# Design review: a minibinder against MiaA

The target is tRNA (adenosine(37)-N6)-dimethylallyltransferase MiaA from Bacillales.

Target sequence, possibly a single domain: MLNRTNVIAIVGPTAVGKTALSIELAKAFNGEIINGDSMQVYRELDIGTAKVTKEEMEGIPHHLLDIKSPEESFSVAEYQSLVRGKIEEITARGKLPIIVGGTGLYIQSVLFDFRFTEQPDRDENRLAELEKMSPVDLFDLLHSLDPEAAMEIHPNNVQRVIRAIERVELTGKQKNAIEQNQGHEKVYHHYIIGLSIDR

Starting binder: ERRFEELIKRFAPFMSPELMELALAYVLKKFLKRNPKDYNIVLEGFNGEIDVEEIRKMYKKMFGEDLDFVELLQ

The predicted pose of the binder on its target:
């Protein structure tokens, strides 16, 4: 469902100048910054992450920095929830959310309507059975379970055939049903700024 | 100029796409003047590609300056 809030996302390589641009935008737009880099959430992992310093912040609120200990896990689903939560908090204060950094998948998970279903654990006994089957038998099995997926996967690509079989057996859903529910609609009025250095 | 800057600060979360695009162009040009590196900037708006020619016309009309860096976005 489309939220009419404007959101700016700044993407680009590490140490390209995203911090300087983000501060300029935050001052001009009365904004607050959300860390989009999945590694900068960790306390004490400052080396090699190009984490912004307090001096560089110039009084602009920065969110989602140093919120996890290094031994904690951090999923794309949790990233999505945390960033969207900050967007709502910032907008509620009448300020513009500015996401800085992050990879394409992580940014897309926030800006588009990705829905994360729980995936069942792999059945290791079943996987071992599948790995013993011939490519012809595997493809025939996939075709019986999910004919549309079988049309899209070459029989010689055994690992993809196995993964497709596992998906259907564990979820009860064919590939088309899953794909039709993923990432097609925008969530916000977003604006993406890609920053790089010309060679 | 100062009136536009105040409008941006008050209404940024809900400004129309056309105003957001103009505001972004304004701020990005200011950033590039203060940071004279060979930046490559790609700007994607809410509705996909930004109408660069229309933004360039509006920018020139409002500020009296050419919008140079937008040519690099094409």
């Amino acid at each position: 469902m489309l939220n009419r809030t404007n959101v700016i996302a700044i993407v680009g390589p590490t140490a390209v100048g995203k911090t300087a641009l983000s501060i300029e935008l935050a001052k001009a737009f009365n904004g607050e910054i959300i860390n989009g880099d999945s590694m900068q959430v960790y306390r004490e992992l400052d080396i090699g992450t190009a984490k912004v310093t307090k001096e560089e912040m110039e009084g602009i609120p920065h969110h989602l920095l140093d919120i996890k200990s290094p031994e904690e896990s951090f999923s794309v689903a949790e990233y999505q929830s945390l960033v969207r939560g900050k967007i709502e908090e910032i907008t509620a204060r009448g300020k513009l959310p500015i996401i800085v950094g992050g990879t394409g998948l992580y940014i897309q998970s926030v800006l588009f309507d990705f829905r994360f279903t729980e995936q069942p654990d792999r059945d290791e006994n079943r996987l071992a059975e599948l790995e013993k089957m011939s490519p012809v038998d595997l493809f025939d099995l996939l075709h019986s379970l999910d004919p549309e997926a079988a049309m899209e996967i070459h029989p010689n690509n055994v690992q993809r055939v196995i993964r497709a079989i596992e998906r259907v057996e564990l979820t009860g859903k064919q590939k088309n049903a899953i794909e039709q529910n993923q990432g097609h609609e925008k969530v916000y009025h977003h604006y993406i700024i890609g920053l790089s250095i010309d060679r | 100029e100062r009136r536009f800057e105040e409008l941006i600060k008050r209404f940024a979360p809900f400004m129309s796409p056309e105003l957001m695009e103009l505001a972004l162009a304004y701020v990005l040009k200011k950033f590039l003047k203060r940071n004279p590196k060979d930046y490559n900037i790609v700007l994607e708006g809410f509705n996909g590609e930004i109408d660069v020619e229309e933004i360039r016309k509006m920018y020139k009309k409002m500020f009296g300056e050419d919008l140079d860096f937008v040519e690099l976005l094409q």

All structures and changes in binding described here are computed predictions, not laboratory measurements.

## The binder's strand and loops

Round 1 tries A12G+Y39F+I41D. Binder A12 touches target N6, F29 and L96, while Y39 and strand residue I41 meet target L195. The variant ranks far worse, with no reliable bound structure. Placing a charge against that leucine is a plausible cause, though the mutations are not separated.

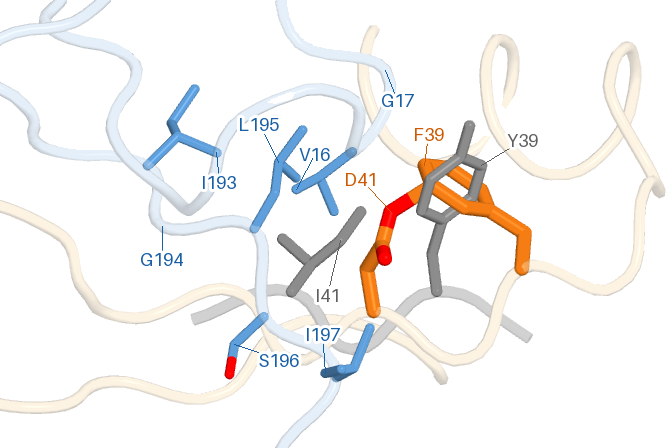
Y39F and I41D near target L195 and I197, with old side chains gray, new ones orange and target residues blue. Dashes in these pictures mark polar contacts in a single prediction; the discussion ignores those that don't recur across predictions.

Round 2 makes A12D+L28R, where the loop alanine meets target F29 and L96 and the helix 2 leucine meets target L21. Predicted binding is reduced. Neither new residue holds a contact, suggesting that these nonpolar surfaces accommodate charge poorly.

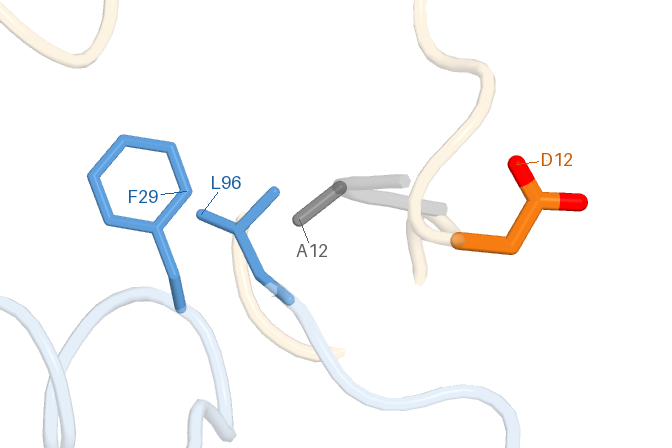
A12D beside target F29 and L96.

In round 3, P13D+F14Y+L24W changes loop residues touching target N6, K95 and T91, and a helix 2 leucine against target I8, F29 and Y191. It ranks far worse. The binder cannot be placed reliably, so crowding by tryptophan is only one possible explanation.

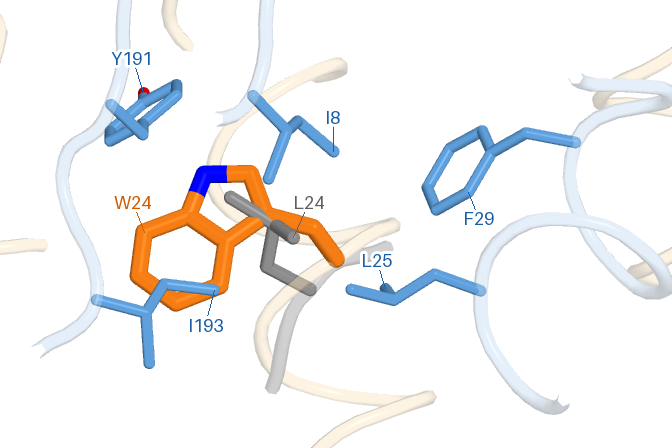
L24W among target I8, F29 and Y191.

Round 4 introduces P13L+D38K+N47P. Binder P13 hydrogen-bonds to target N6 and touches K95, D38 pairs backbones with target D198, and N47 grazes target K186. Predicted binding is greatly improved, and this becomes the working design. L13 reaches target T91, G94, K95 and L96, while K38 and P47 rest against target D198 and K186, respectively. Leucine's broader nonpolar contact probably helps, but the gain belongs to the combination.

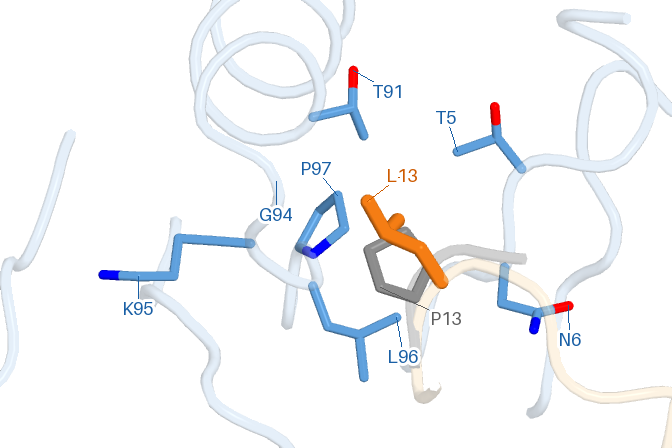
P13L near target N6, T91, G94 and L96.

## Helix 2 and the target patch around F29

Round 5 tests L24K+V42A. L24 sits against target I8, F29 and Y191, and V42 pairs backbones with target G194. The result ranks far worse. A42 preserves the pairing, but K24 retains only target Y191, and binder I41 loses target L195. Lysine's charge likely suits this hydrophobic patch poorly.

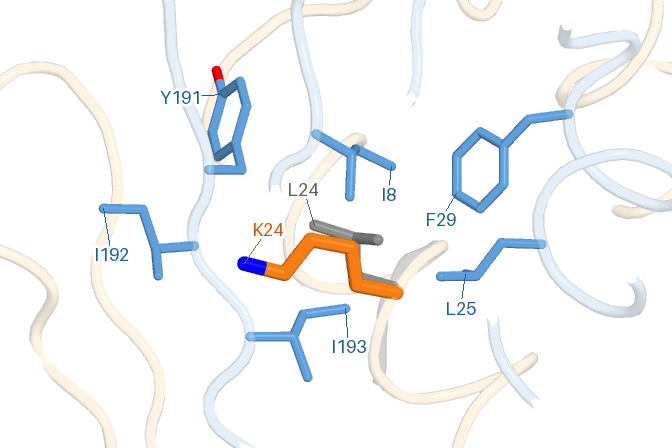
L24K near target I8, F29 and Y191.

Round 6, L24M+Y39F, changes the same leucine and the tyrosine lying on target L195 and I197. It is predicted to weaken binding greatly. Both positions keep their partners and M24 adds target I193, although binder F46 loses target Y191. These contacts do not explain so large a drop.

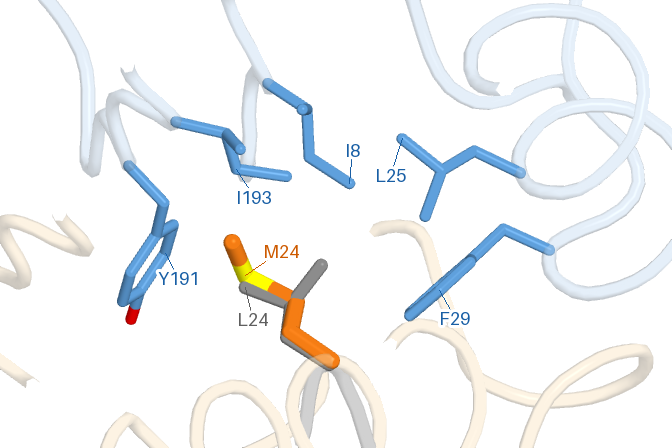
L24M beside target F29, Y191 and I193.

Round 7 applies M15Y+M20I+P47W. Both methionines touch target N6 and F29, M20 also meets target I8 and Y191, and P47 meets target K186. Predicted binding is sharply reduced. Y15 and W47 make no lasting contact, and I20 keeps only target Y191. Flexible methionines may fit here better than ringed or branched replacements.

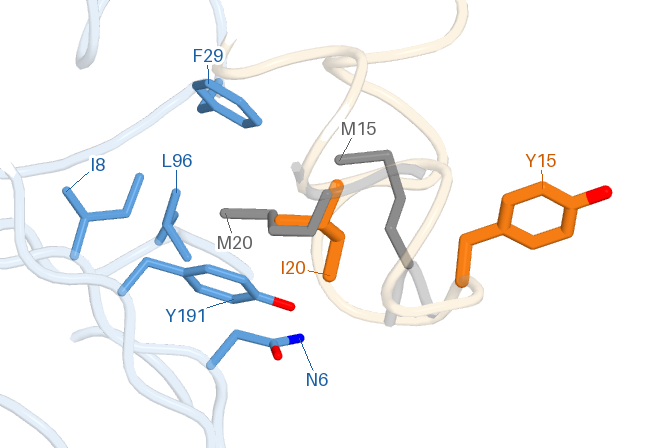
M20I and M15Y near target N6, F29 and Y191.

Round 8 combines L24F+F31A, altering the leucine at target F29 and the ring covering target A20, L21 and E24. It ranks far worse. F24 keeps its partners and adds target I193, whereas A31 reaches only target E24. Uncovering the target helix, crowding at position 24, or both could be responsible.

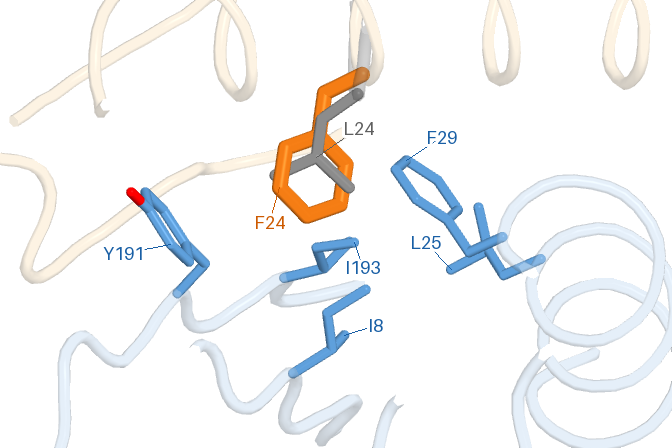
L24F among target I8, F29, Y191 and I193.

## The loops facing target G94 and K186

Round 9 makes L13R+F31Y. L13 spans target T91 and G94 through L96, and F31 lies on the target helix around L21. Predicted binding is reduced. Y31 keeps the ring's contacts, while R13 hydrogen-bonds to the target G94 backbone but loses target N6, T91 and L96. The new bond apparently does not repay those losses.

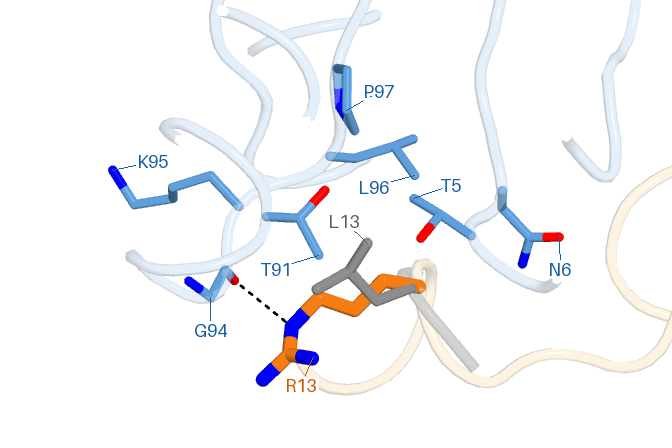
L13R near target T91, G94 and K95.

In round 10, A23M+P47E replaces a helix 2 alanine facing target F29 and the proline beside target K186. It ranks far worse. No dependable complex emerges to show whether glutamate pairs with the lysine; methionine may be too large for the alanine's space.

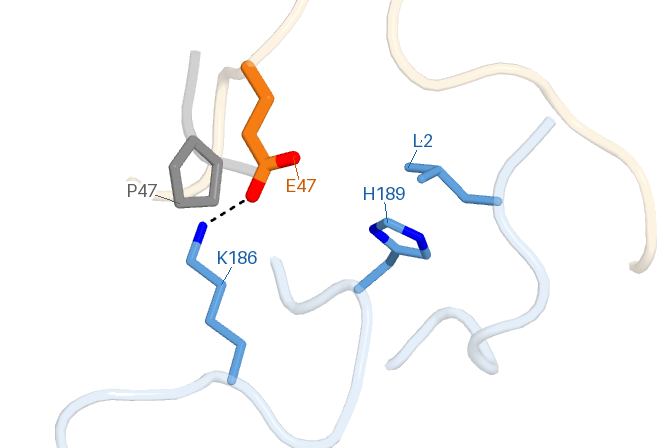
P47E beside target L2, K186 and H189.

Round 11 tries L13I+F31Y+P47W, at positions touching the target around G94, L21 and K186, respectively. The set is predicted to weaken binding considerably. Y31 holds its contacts, but I13 loses target N6 and T91, and W47 only brushes target K186. Isoleucine's branching near the backbone may fit this loop poorly.

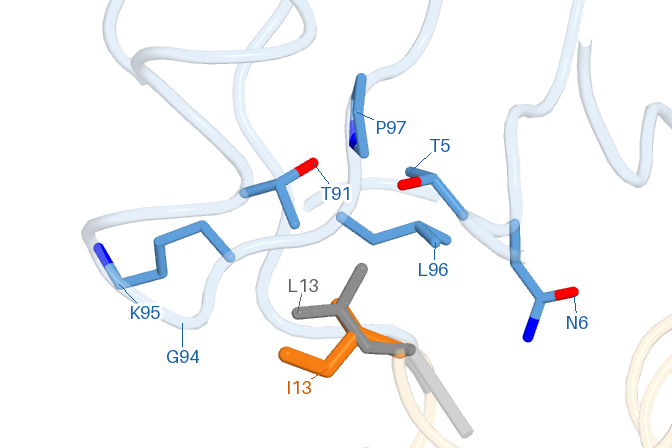
L13I near target N6, T91 and L96.

Round 12 brings L13F+E21D+G45D. L13 occupies the patch around target G94, while E21 and G45 lightly touch target Y191. Predicted binding is greatly reduced. Yet F13 covers the same patch, and D21 and D45 hydrogen-bond to target Y191 and H190, respectively. The cost may lie in stripping water from the aspartates, or in nonpolar contacts lost by binder M15, L24 and Y39.

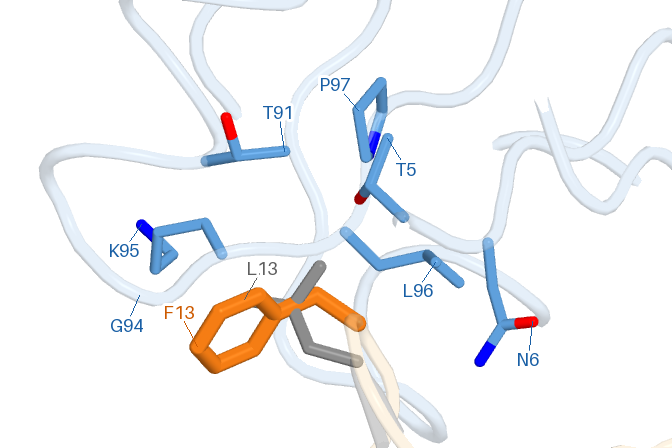
L13F among target T5, N6, T91 and L96.

Round 13 tests F14N+E21V. F14 skims target R4 and N6, and E21, in helix 2, skims target Y191. This ranks better and becomes the working design. N14 stays peripheral, V21 settles against target Y191, and the binder G45 backbone gains a hydrogen bond to target K186. Valine plausibly suits the aromatic ring better than glutamate, though removing an exposed phenylalanine may also help.

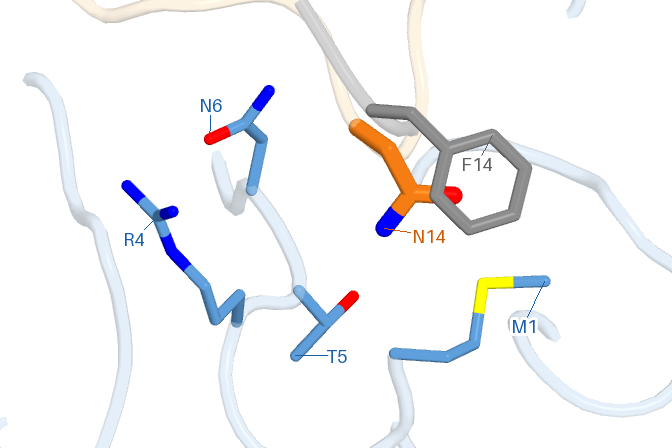
F14N beside target R4, T5 and N6.

Round 14 introduces L13E+N35Y+K37P. L13 now contacts target N6, T91, G94 and L96, N35 has no stable partner, and K37 grazes target I197. Predicted binding is reduced. Y35 reaches target A20, but P37 is disengaged and E13 retains only target G94, again suggesting that position 13 favors leucine over a charge.

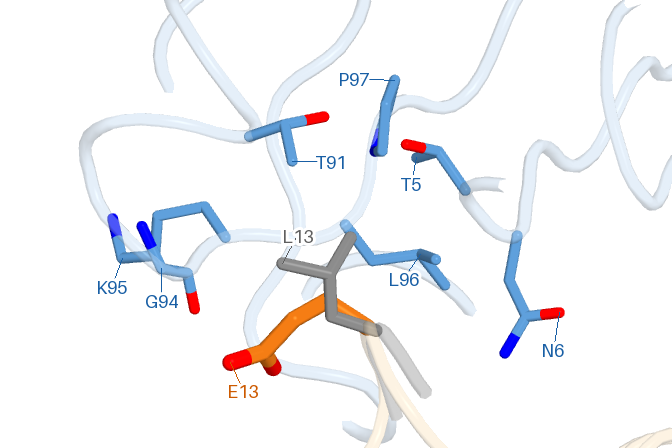
L13E near target N6, G94 and L96.

## Helix 2 and the target's strand edge

Round 15 makes L24M+G45S, changing the leucine against target I8, F29 and Y191 and the glycine bonded to target K186. It ranks worse. M24 again adds target I193, while S45 trades the hydrogen bond for contact with target Y191. Both L24M variants separate binder F46 from target Y191, hinting that methionine disturbs nearby packing.

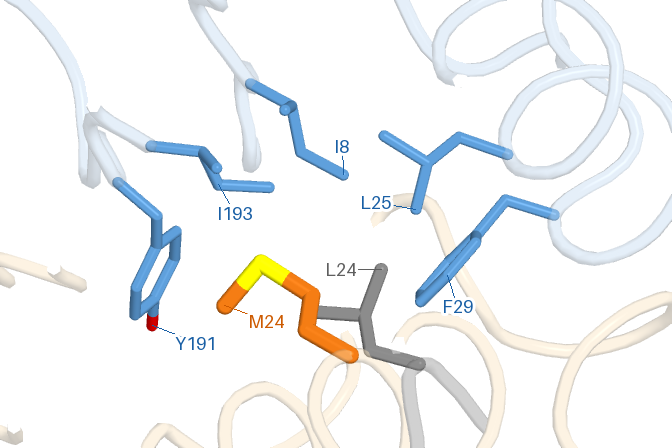
L24M near target I8, Y191 and I193.

Round 16 applies V27A+L28V+F31Q to the helix face covering target A20 through F29. It is predicted to weaken binding. A27 and V28 make only glancing contact, and Q31 touches target L21 and E24 but loses A20. Smaller or more polar side chains probably cover this surface less well.

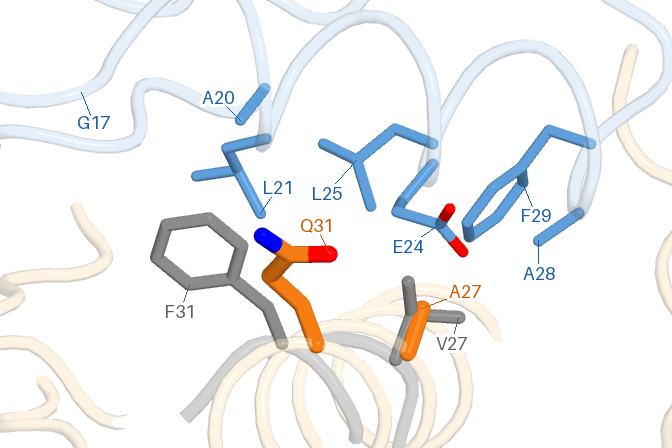
F31Q and V27A along target A20, L21, E24 and F29.

In round 17, L13A+E44P replaces the leucine against target T91, G94 and L96 and the glutamate pairing backbones with target I192. The variant ranks worse. A13 keeps only a backbone bond to target N6, and P44, lacking an amide hydrogen, touches target I192 without pairing. Either loss could account for the result.

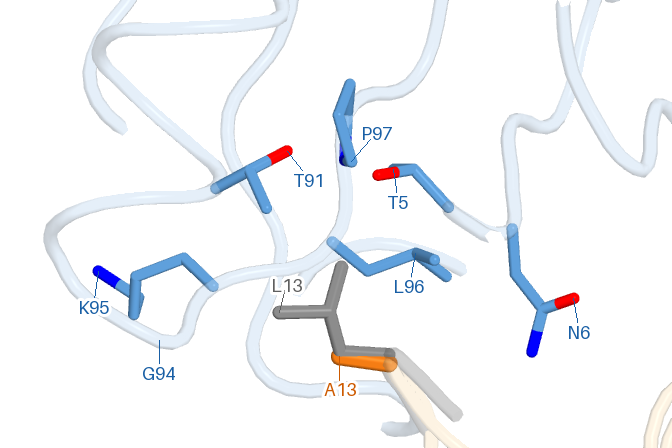
L13A near target N6, T91 and L96.

Round 18 tries N14Y+K38D+E44D. N14 brushes target R4 and N6, K38 now only grazes target S196 through D198, and E44 pairs with target I192. Predicted binding is essentially unchanged, so the working design stays. Y14 meets target T5, while D38 and D44 pair backbones with target D198 and I192, respectively. Side-chain identity seems less important at these peripheral or backbone-bonded positions.

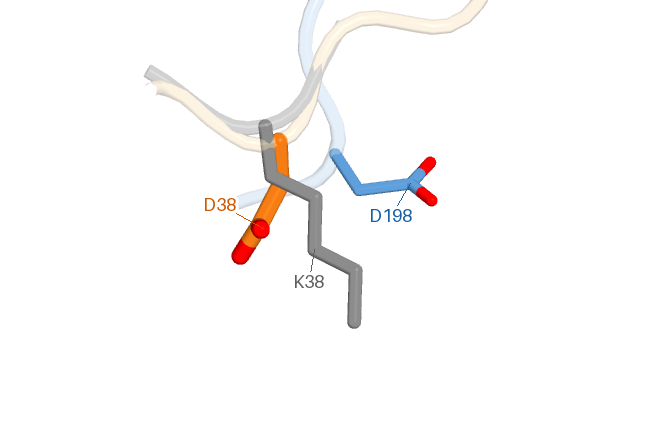
K38D beside target D198.

## The interface as a whole

The best design comes from round 13 and carries P13L+F14N+E21V+D38K+N47P. It ranks far better than the start, with a confidently predicted interface.

Its sequence: ERRFEELIKRFALNMSPELMVLALAYVLKKFLKRNPKKYNIVLEGFPGEIDVEEIRKMYKKMFGEDLDFVELLQ

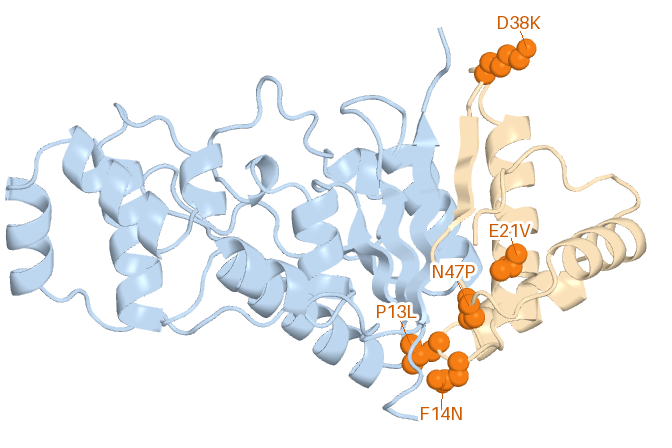
The final complex, with the target pale blue, the binder pale orange and side chains that differ from the start as orange spheres.

The predictions favor a closely fitted hydrophobic face over target I8, L21, F29 and Y191. On the binder, that means small A12 and A23, flexible M15 and M20, aliphatic V21, L24, V27 and L28, and aromatic F31, bordered by R34 in a salt bridge with target E24. Leucine is the favored residue at binder position 13, covering target T91, G94 and L96 while its backbone bonds to target N6.

They also favor an intact strand, with binder positions 40, 42 and 44 pairing with target S196, G194 and I192, and binder Y39 and I41 covering target L195. Binder positions 14 and 38 appear more tolerant. Designs rank worse when they add charge to the nonpolar patches, trim helix 2's contacting side chains, put proline in the strand, or replace L13, L24 or G45, even where new contacts appear. Because every round combines mutations, these preferences for individual positions remain inferences.